A phenylalanine set on a helix among acidic side chains is the most distinctive residue of this site on the DUF1292 domain-containing protein from Metamycoplasma auris. The binder is a 63-residue minibinder. All structures and outcomes here come from computation, not measurement.

Target sequence: MIKETKKNKINIFSAEREIILEDDEKIYSVFEIEENGNIFAVFATHEALIFAQRKEDEIIEIEDEAIIDILFDVLEKFFEENDLVDKEGNIITHNYFNDEAFEETK

Starting binder sequence: SKKLRLVAIVIYFKNGKPDAIYVKKKFVDEDTGEPIILEYRLPPDTTLKEIRKFVNKVREELN

Folding the sequences together gives this model.
């Protein structure tokens, strides 16, 4: 069985992903999805992953748990193919959670 | 009925390594207008799938 899987390395702290909130806080888009005309996303900071609905330069709570499940589905698939790296090129995916289960699954 | 809203899942780490994993929920107390933050601490070896299950469990068990 061939087990060599290479993941794309995503520089998460890039200017293209940066969103500056009205209180000058910076968050970085991991991915966005659209459901019924609304934008939902997972964002990253240096210390957190944030699940939220995006409205322009604001983030608001996700009230629908089905949307949160969808975001987790997408995030799990995202990390099967990608790693997040910092500005120095260090893989930081594991700083948010342990992903050993993803690496051992074929 | 009153609903708690998930504002963020915050995974806290120290010096670039997880010290612990925290799930935080933020909402506003309708009676006082004050923000409330509930924080749940998970082991640093918790996987994404386990975090997902915990978040769903907490949402279903709110008062």
């Amino acid at each position: 069985m061939i087990k060599e899987t290479k993941k794309n390395k995503i520089n998460i702290f890039s200017a293209e992903r940066e969103i500056i909130l009205e209180d000058d806080e910076k968050i970085y888009s991991v991915f966005e999805i659209e459901e019924n005309g609304n934008i939902f996303a997972v964002f990253a900071t240096h210390e957190a992953l944030i699940f939220a609905q995006r409205k322009e330069d604001e983030i608001i709570e996700i009230e629908d748990e089905a949307i949160i499940d969808i975001l987790f589905d997408v995030l799990e698939k995202f990390f099967e193919e990608n790693d997040l790296v910092d500005k120095e090129g260090n893989i930081i995916t594991h700083n948010y959670f342990n992903d050993e289960a993803f690496e051992e699954t074929k | 009925s009153k609903k708690l809203r998930l504002v963020a899942i915050v995974i806290y780490f120290k010096n670039g390594k997880p010290d612990a994993i925290y799930v935080k929920k933020k909402f506003v107390d309708e009676d006082t207008g004050e923000p409330i933050i509930l924080e749940y601490r998970l082991p640093p070896d918790t996987t994404l799938k386990e975090i997902r299950k915990f978040v769903n469990k907490v949402r279903e068990e709110l008062n």

At the start, the binder's first strand contacts target F51, E61 and E63, while its helix lies against the target helix bearing that phenylalanine, F72. Each trial is compared with the working design, the best so far, and its mutations are dropped unless they improve on it.

Problem 1. Comment on whether G to Q at position 16 with L to V at position 48 favors or disfavors binding.

Solution. The pair is predicted to disfavor binding. Binder L48, on the helix, nestles against target F72, L75, E76 and F97, while loop residue G16 only grazes target N95. The variant has no reliable pose. Valine may be too short for this patch, though the loop mutation could also contribute.

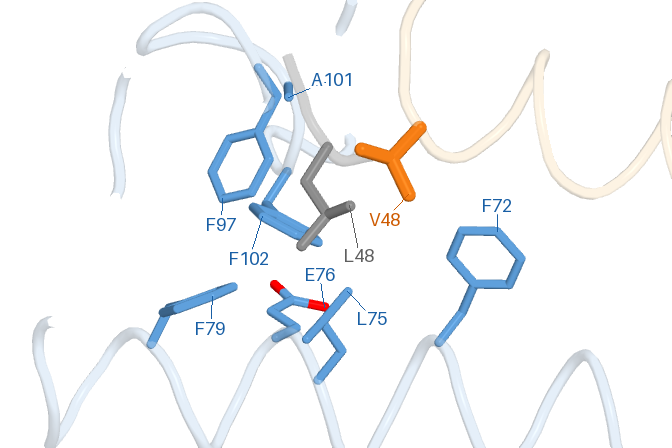
L to V at position 48 near target F72, L75 and F97, with the old side chain gray, the new one orange and target residues blue. Each close-up shows one of several predicted models, with close polar atoms joined by dashes; a bond that most other predictions lack is treated as absent in the text.

Problem 2. Is Y to F at position 12 with R to Y at position 52 an upgrade?

Solution. No, it is a predicted downgrade. Binder R52 rests on target F72 and forms salt bridges with D69, D73 and E76, whereas strand residue Y12 only brushes target E47. The new contacts are uncertain, but losing a positive charge beside an acidic helix is a plausible cause.

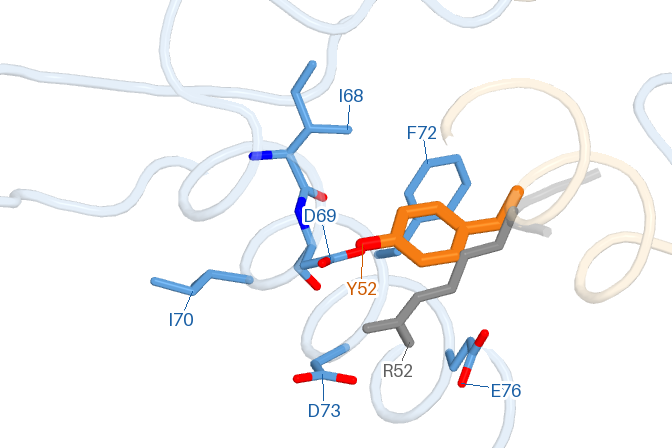
R to Y at position 52, overlaid on the earlier pose, near target D69, F72, D73 and E76.

Problem 3. Describe how the variant with R to H at position 5, K to I at position 49 and R to L at position 52 binds.

Solution. It is expected to bind more weakly than the working design. Each original residue pairs with target acids: R5 with E63, K49 with E76, and R52 with D69, D73 and E76. No dependable pose emerges, and the lost charge pairing is a likely reason.

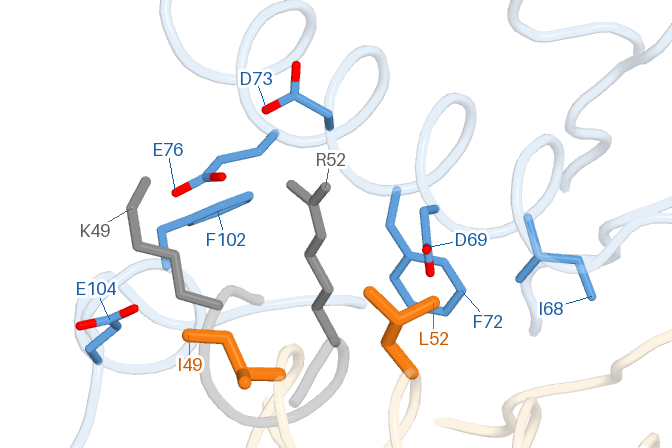
R to L at position 52 and K to I at position 49, with target D69, F72, D73 and E76.

Problem 4. Would I to R at position 11 with R to F at position 52 make the binder better?

Solution. Probably not; the prediction is worse. Binder I11, on the first strand, lightly touches target E47, A48, L49 and Y96. The variant cannot be placed with confidence. An arginine on the strand apparently does not make up for removing the helix arginine and its salt bridges.

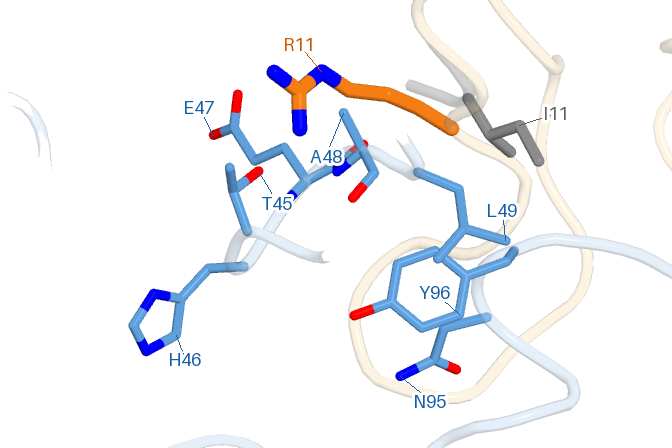
I to R at position 11, overlaid on the earlier pose, near target E47, L49 and Y96.

Problem 5. Does Y to L at position 12 with R to E at position 52 favor or disfavor binding?

Solution. It disfavors predicted binding. Binder Y12 has little contact to lose, but glutamate at position 52 would face target D69, D73 and E76 with a like charge. Repulsion is a reasonable inference, although the pose is unresolved.

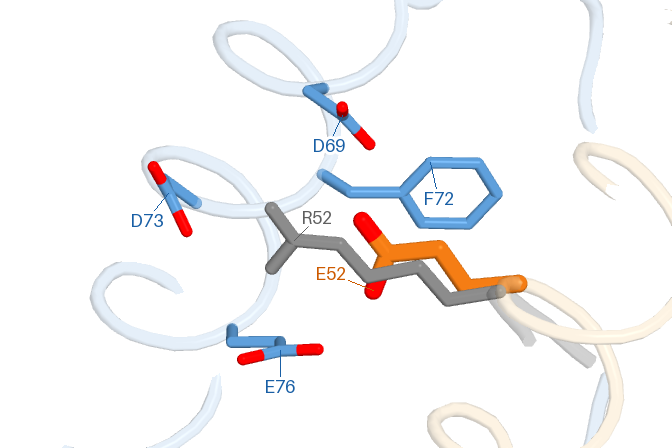
R to E at position 52, overlaid on the earlier pose, facing target D69, D73 and E76.

Problem 6. Is combining V to N at position 7, F to T at position 13 and T to Y at position 47 an upgrade?

Solution. No, it is computed to be a downgrade. Binder V7 lies against target E61, F13 against target N95 and Y96, and T47 against target N98. Losing the aromatic ring beside Y96 could cost packing, but without a trustworthy pose or separate trials, no mutation can be singled out.

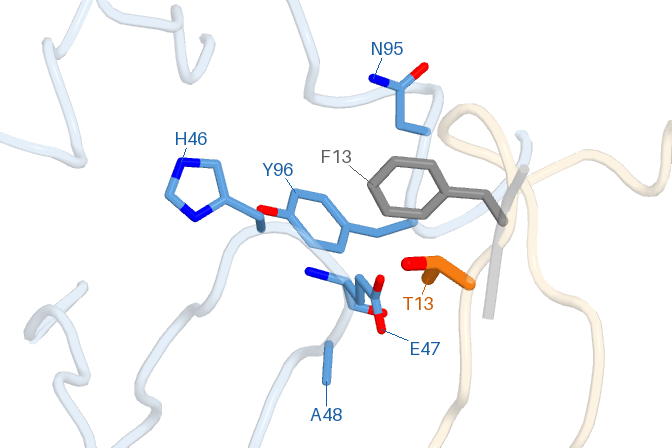
F to T at position 13, overlaid on the earlier pose, beside target N95 and Y96.

Problem 7. Describe binding after I to F at position 9, L to D at position 48 and E to R at position 60.

Solution. Modelled binding is weaker than the working design's. Binder I9 touches target F51, and binder E60 has no steady partner. The new arrangement is uncertain, but aspartate at position 48 would bring a negative charge to a largely hydrophobic patch beside target E76, probably a poor match.

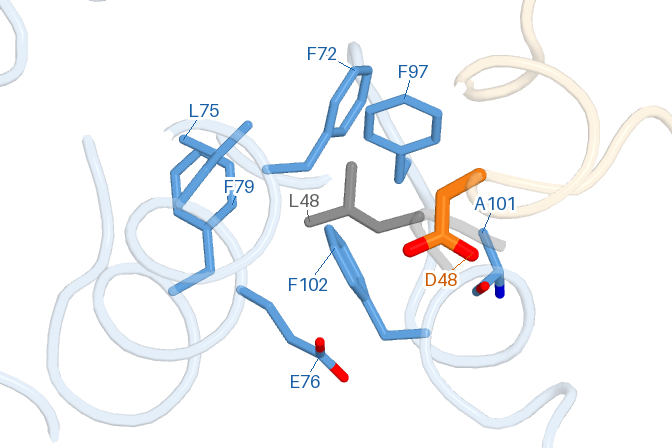
L to D at position 48, with target F72, L75, E76 and F97.

Problem 8. Would R to S at position 5 with K to R at position 26 make the binder better?

Solution. Probably not; predicted binding looks about unchanged. Serine gives up binder R5's packing and its salt bridge to target E63. On the second strand, R26 skims target E61 and E63, much as lysine skims E61, and binder I51 gains contact with target F97. The lost bridge seems dispensable or compensated here.

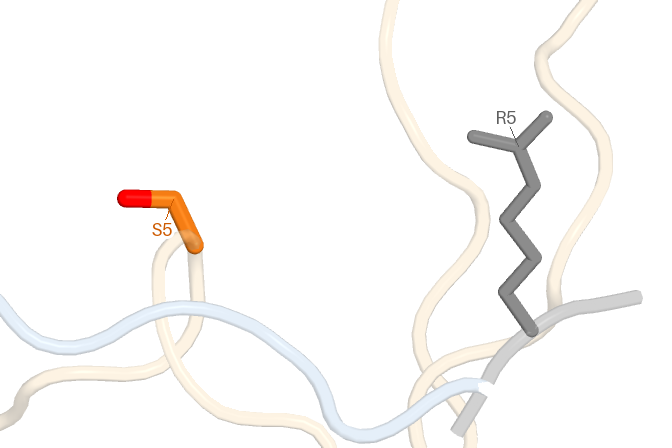
R to S at position 5, with the old binder overlaid on the new pose and no target residue close enough to draw.

Problem 9. Comment on the effect on binding of I to V at position 9, I to A at position 11 and L to I at position 48.

Solution. Together they are predicted to disfavor binding. The strand mutations shrink side chains near target F51 and L49, and isoleucine changes the branching against target F72 and L75. No clear pose results. All remain hydrophobic, so size or shape may be responsible.

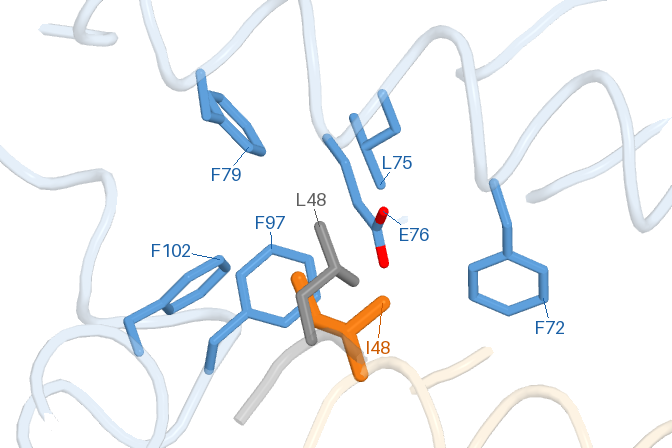
L to I at position 48, with target F72, L75, F79 and F97.

Problem 10. Is combining I to V at position 9, V to T at position 10 and K to P at position 14 an upgrade?

Solution. Yes, a large predicted upgrade, and all three mutations enter the working design. Binder V9 keeps the packing against target F51, adds a backbone hydrogen bond to it and reaches target I68. Binder T10, like the valine before it, only grazes the target strand, and P14 brushes target E47 where lysine has no steady contact.

The backbones of binder L6 and V7 also gain hydrogen bonds to target E65 and I62 respectively, while binder R59 loses its packing against E65. Better strand pairing may explain the gain, since threonine suits strands and proline can stiffen a loop, but the credit belongs to the set.

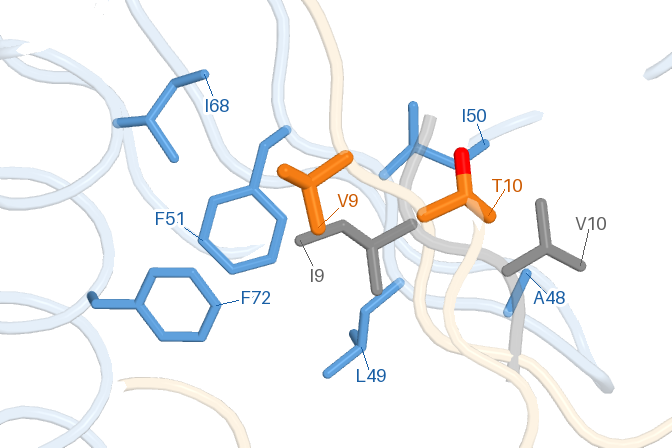
I to V at position 9 and V to T at position 10, with target L49, I50, F51 and I68.

Problem 11. Describe how the variant with L to Q at position 48 and K to R at position 49 binds.

Solution. It is predicted to bind more tightly and becomes the working design. Binder Q48 gives up leucine's packing against target F72 and L75, but hydrogen bonds to E76 and stays against F97. Binder R49 has no steady partner, whereas lysine pairs with target E76.

The pose shifts: binder T10, F13 and N56 now press against target I50, F97 and D69 respectively, while binder V9 loses packing. The benefit may come from this resettling as much as from either side chain.

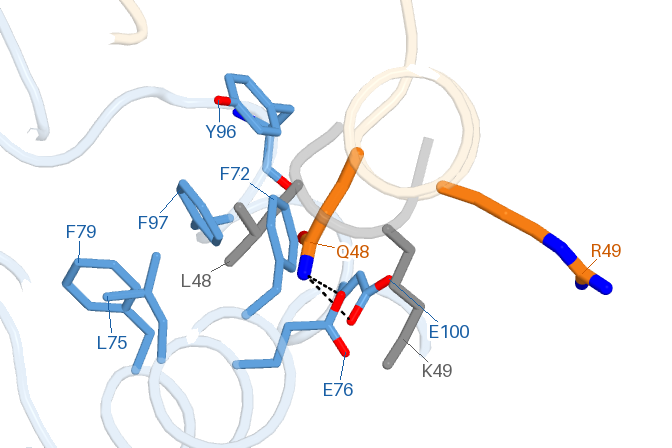
L to Q at position 48 and K to R at position 49, with target F72, E76 and F97.

Problem 12. Would Y to R at position 12 with T to S at position 46 make the binder better?

Solution. Probably not; the prediction is far worse. Binder Y12 now rests against target A48, while loop residue T46 has no steady contact. That makes the lost tyrosine the likelier cause, though the variant offers no reliable pose to check.

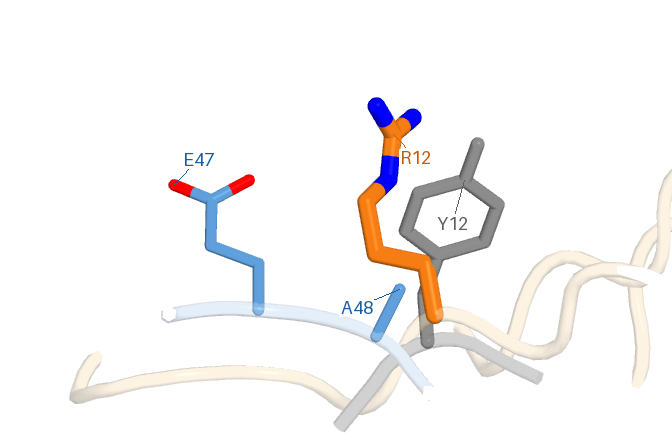
Y to R at position 12, beside target E47 and A48.

Problem 13. Does L to Y at position 4 with Q to L at position 48 favor or disfavor binding?

Solution. It strongly disfavors predicted binding. Binder L48 trades glutamine's hydrogen bond for added packing against target F72, L75 and F79. Binder Y4 just reaches target E65, where leucine has no steady contact. Elsewhere binder L6 and V9 regain contacts while T10 and N56 lose packing. These mixed changes do not explain so large a drop.

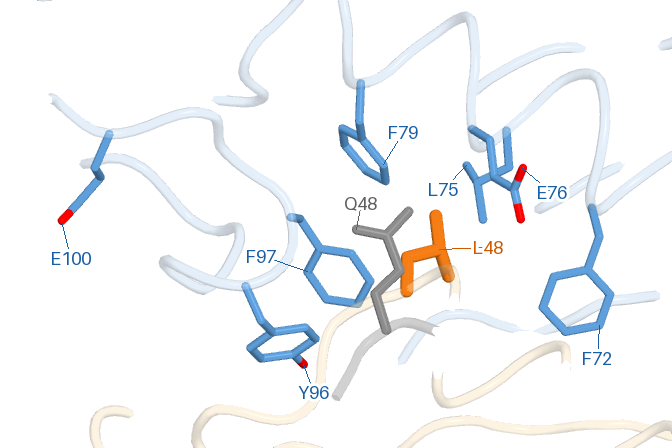
Q to L at position 48, with target F72, L75, E76 and F79.

Problem 14. Is L to Y at position 4 with V to I at position 28 an upgrade?

Solution. No, it is a large predicted downgrade. Binder L4 has no steady target contact, V28 barely reaches target E61, and the variant has no settled pose, so contacts give no explanation. Tyrosine at position 4 is shared with the previous trial, which casts suspicion on it.

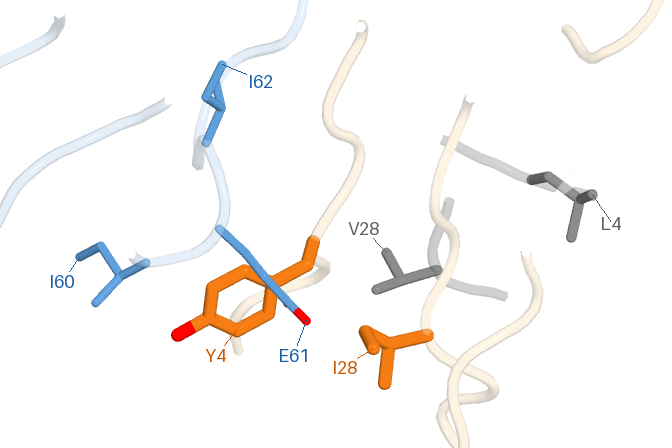
L to Y at position 4 and V to I at position 28, overlaid on the earlier pose, near target I60, E61 and I62.

Problem 15. Describe how the variant with N to G at position 15 and Q to L at position 48 binds.

Solution. It is expected to bind far more tightly, and both mutations join the working design. Binder L48 loses glutamine's hydrogen bond but again lies against target F72, L75, E76 and F97. Binder R49 gains a salt bridge to target E76, V55 meets target F72 and V9 meets target I68, although R59 loses a bridge to target E65.

Binder G15, like asparagine, only grazes target E47, so any benefit may lie in easing the loop's turn. The same leucine mutation appears in trial 13 with the opposite outcome, so its companion mutation matters.

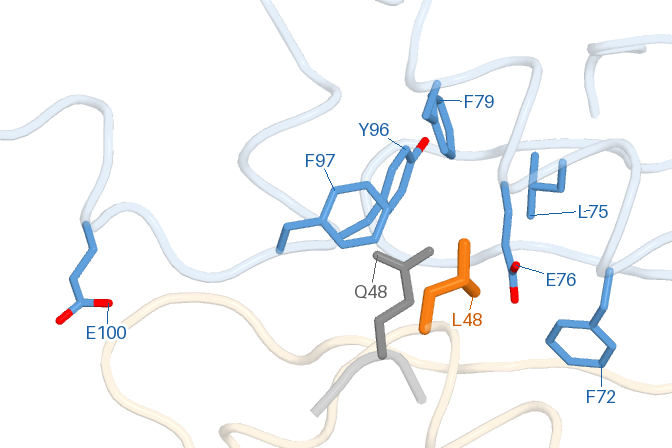
Q to L at position 48, with target F72, L75, E76 and F97.

Problem 16. Would V to W at position 9 with L to V at position 48 make the binder better?

Solution. Probably not; modelled binding is far worse. Binder W9 loses valine's backbone hydrogen bond to target F51 and its packing against I68. Binder V48 keeps target F72 but exchanges its other partners for A101 and F102. The pose shifts, and binder L6 loses its backbone bond to target I62. Tryptophan may be too bulky for the paired strands, and valine too short at position 48.

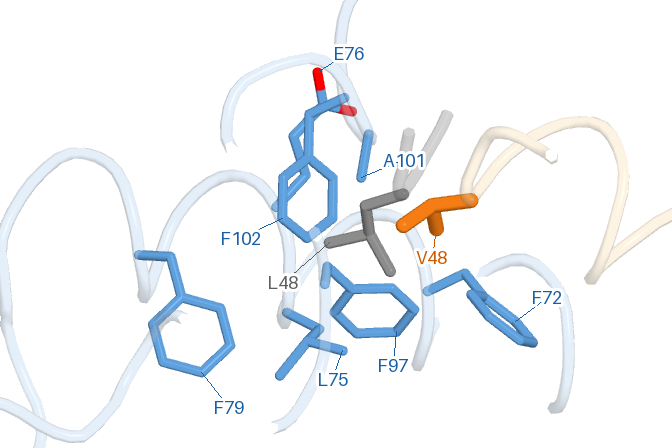
L to V at position 48, with target F72, F97, A101 and F102.

Problem 17. Comment on whether I to F at position 11 with R to Y at position 52 favors or disfavors binding.

Solution. The pair is predicted to disfavor binding strongly. Binder I11 now bonds to the backbone of target L49 and fits against F51 and F72, where a ring might crowd. Tyrosine also cannot reproduce binder R52's salt bridges. With no credible pose, either or both could be responsible.

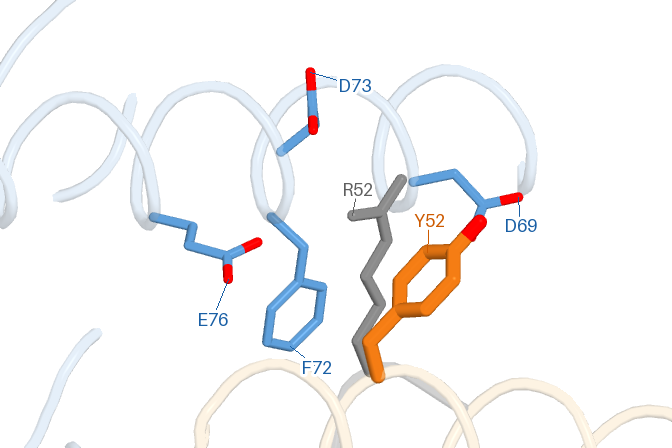
R to Y at position 52, with target D69, F72, D73 and E76.

Problem 18. Is F to H at position 27 with L to F at position 48 an upgrade?

Solution. No, it is a steep computed downgrade. Binder F27 scarcely touches target E65, but might support the binder's own fold. Phenylalanine at position 48 may overfill leucine's place against target F72, L75 and F97. Both ideas are tentative, since the variant cannot be reliably placed.

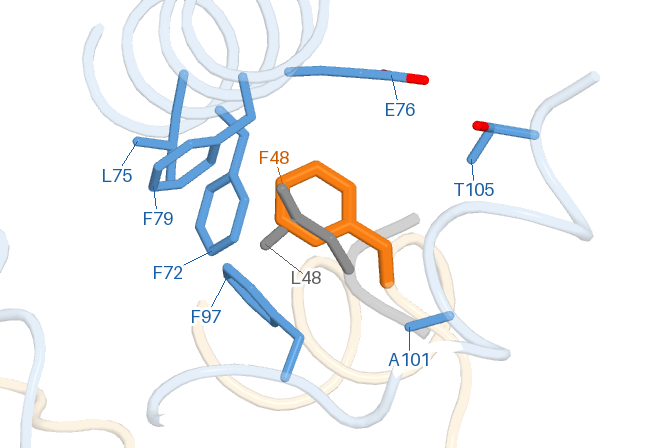
L to F at position 48, with target F72, L75, F79 and F97.

Problem 19. Describe binding after F to L at position 13, I to L at position 51 and R to F at position 59.

Solution. Predicted binding is far weaker than the working design's. Binder L13 keeps the backbone bond to target E47 and contact with Y96, but trades packing against E47 and L49 for N95. Binder L51 only brushes target F72, which isoleucine sits against, and F59 keeps target E65 but loses A66. The pose shifts, costing binder R5 its salt bridge to target E61 and L6 its backbone bond to target I62. Several losses probably add up.

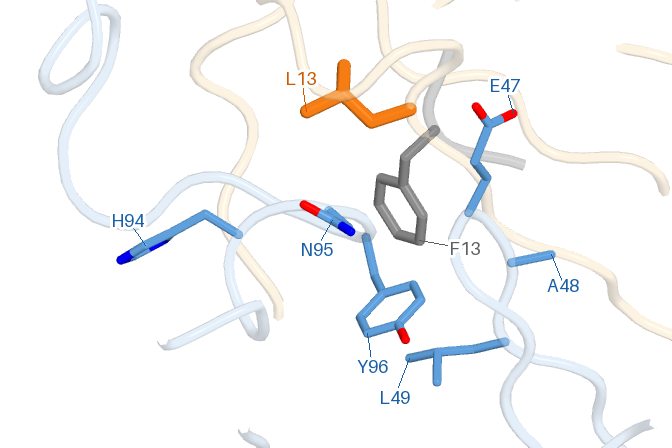
F to L at position 13, with target E47, L49, N95 and Y96.

The best design overall comes from trial 15 and is predicted to bind far better than the start. It carries I to V at position 9, V to T at position 10, K to P at position 14, N to G at position 15 and K to R at position 49, with leucine restored at position 48.

Final binder sequence: SKKLRLVAVTIYFPGGKPDAIYVKKKFVDEDTGEPIILEYRLPPDTTLREIRKFVNKVREELN

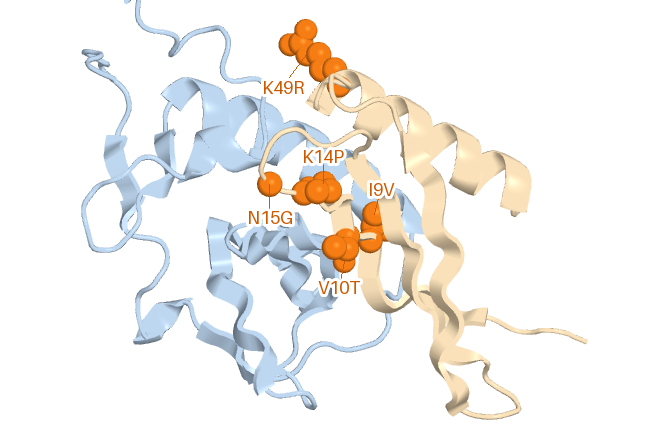
The final complex, with the target pale blue, the binder pale orange and side chains that differ from the start as orange spheres.

The predictions favor a binder that combines strand pairing with helix packing. Binder V9, I11 and F13 make backbone hydrogen bonds with target F51, L49 and E47 respectively, and binder L6 does so with target I62. The favored side chains are compact and beta-branched at positions 9 to 11 and aromatic at 12 and 13, followed by proline and glycine in the loop.

On the helix, the predictions favor aliphatic residues at positions 48, 51 and 55 around target F72, bordered by charged and polar partners for the target's acids. Binder R52 pairs with target D69, D73 and E76, R49 with target E76, and N56 with target D69. From the strands, binder R5 and K25 add salt bridges to target E61 and E65. Leucine serves at position 48 in the best design, though glutamine also features in an improvement.

The predictions argue against replacing binder R52, Y12 or F13, placing large rings at positions 9 or 11, putting tyrosine at position 4, or using valine, isoleucine, aspartate or phenylalanine at position 48. Every trial changes several residues at once, so each of these preferences is an inference from combinations.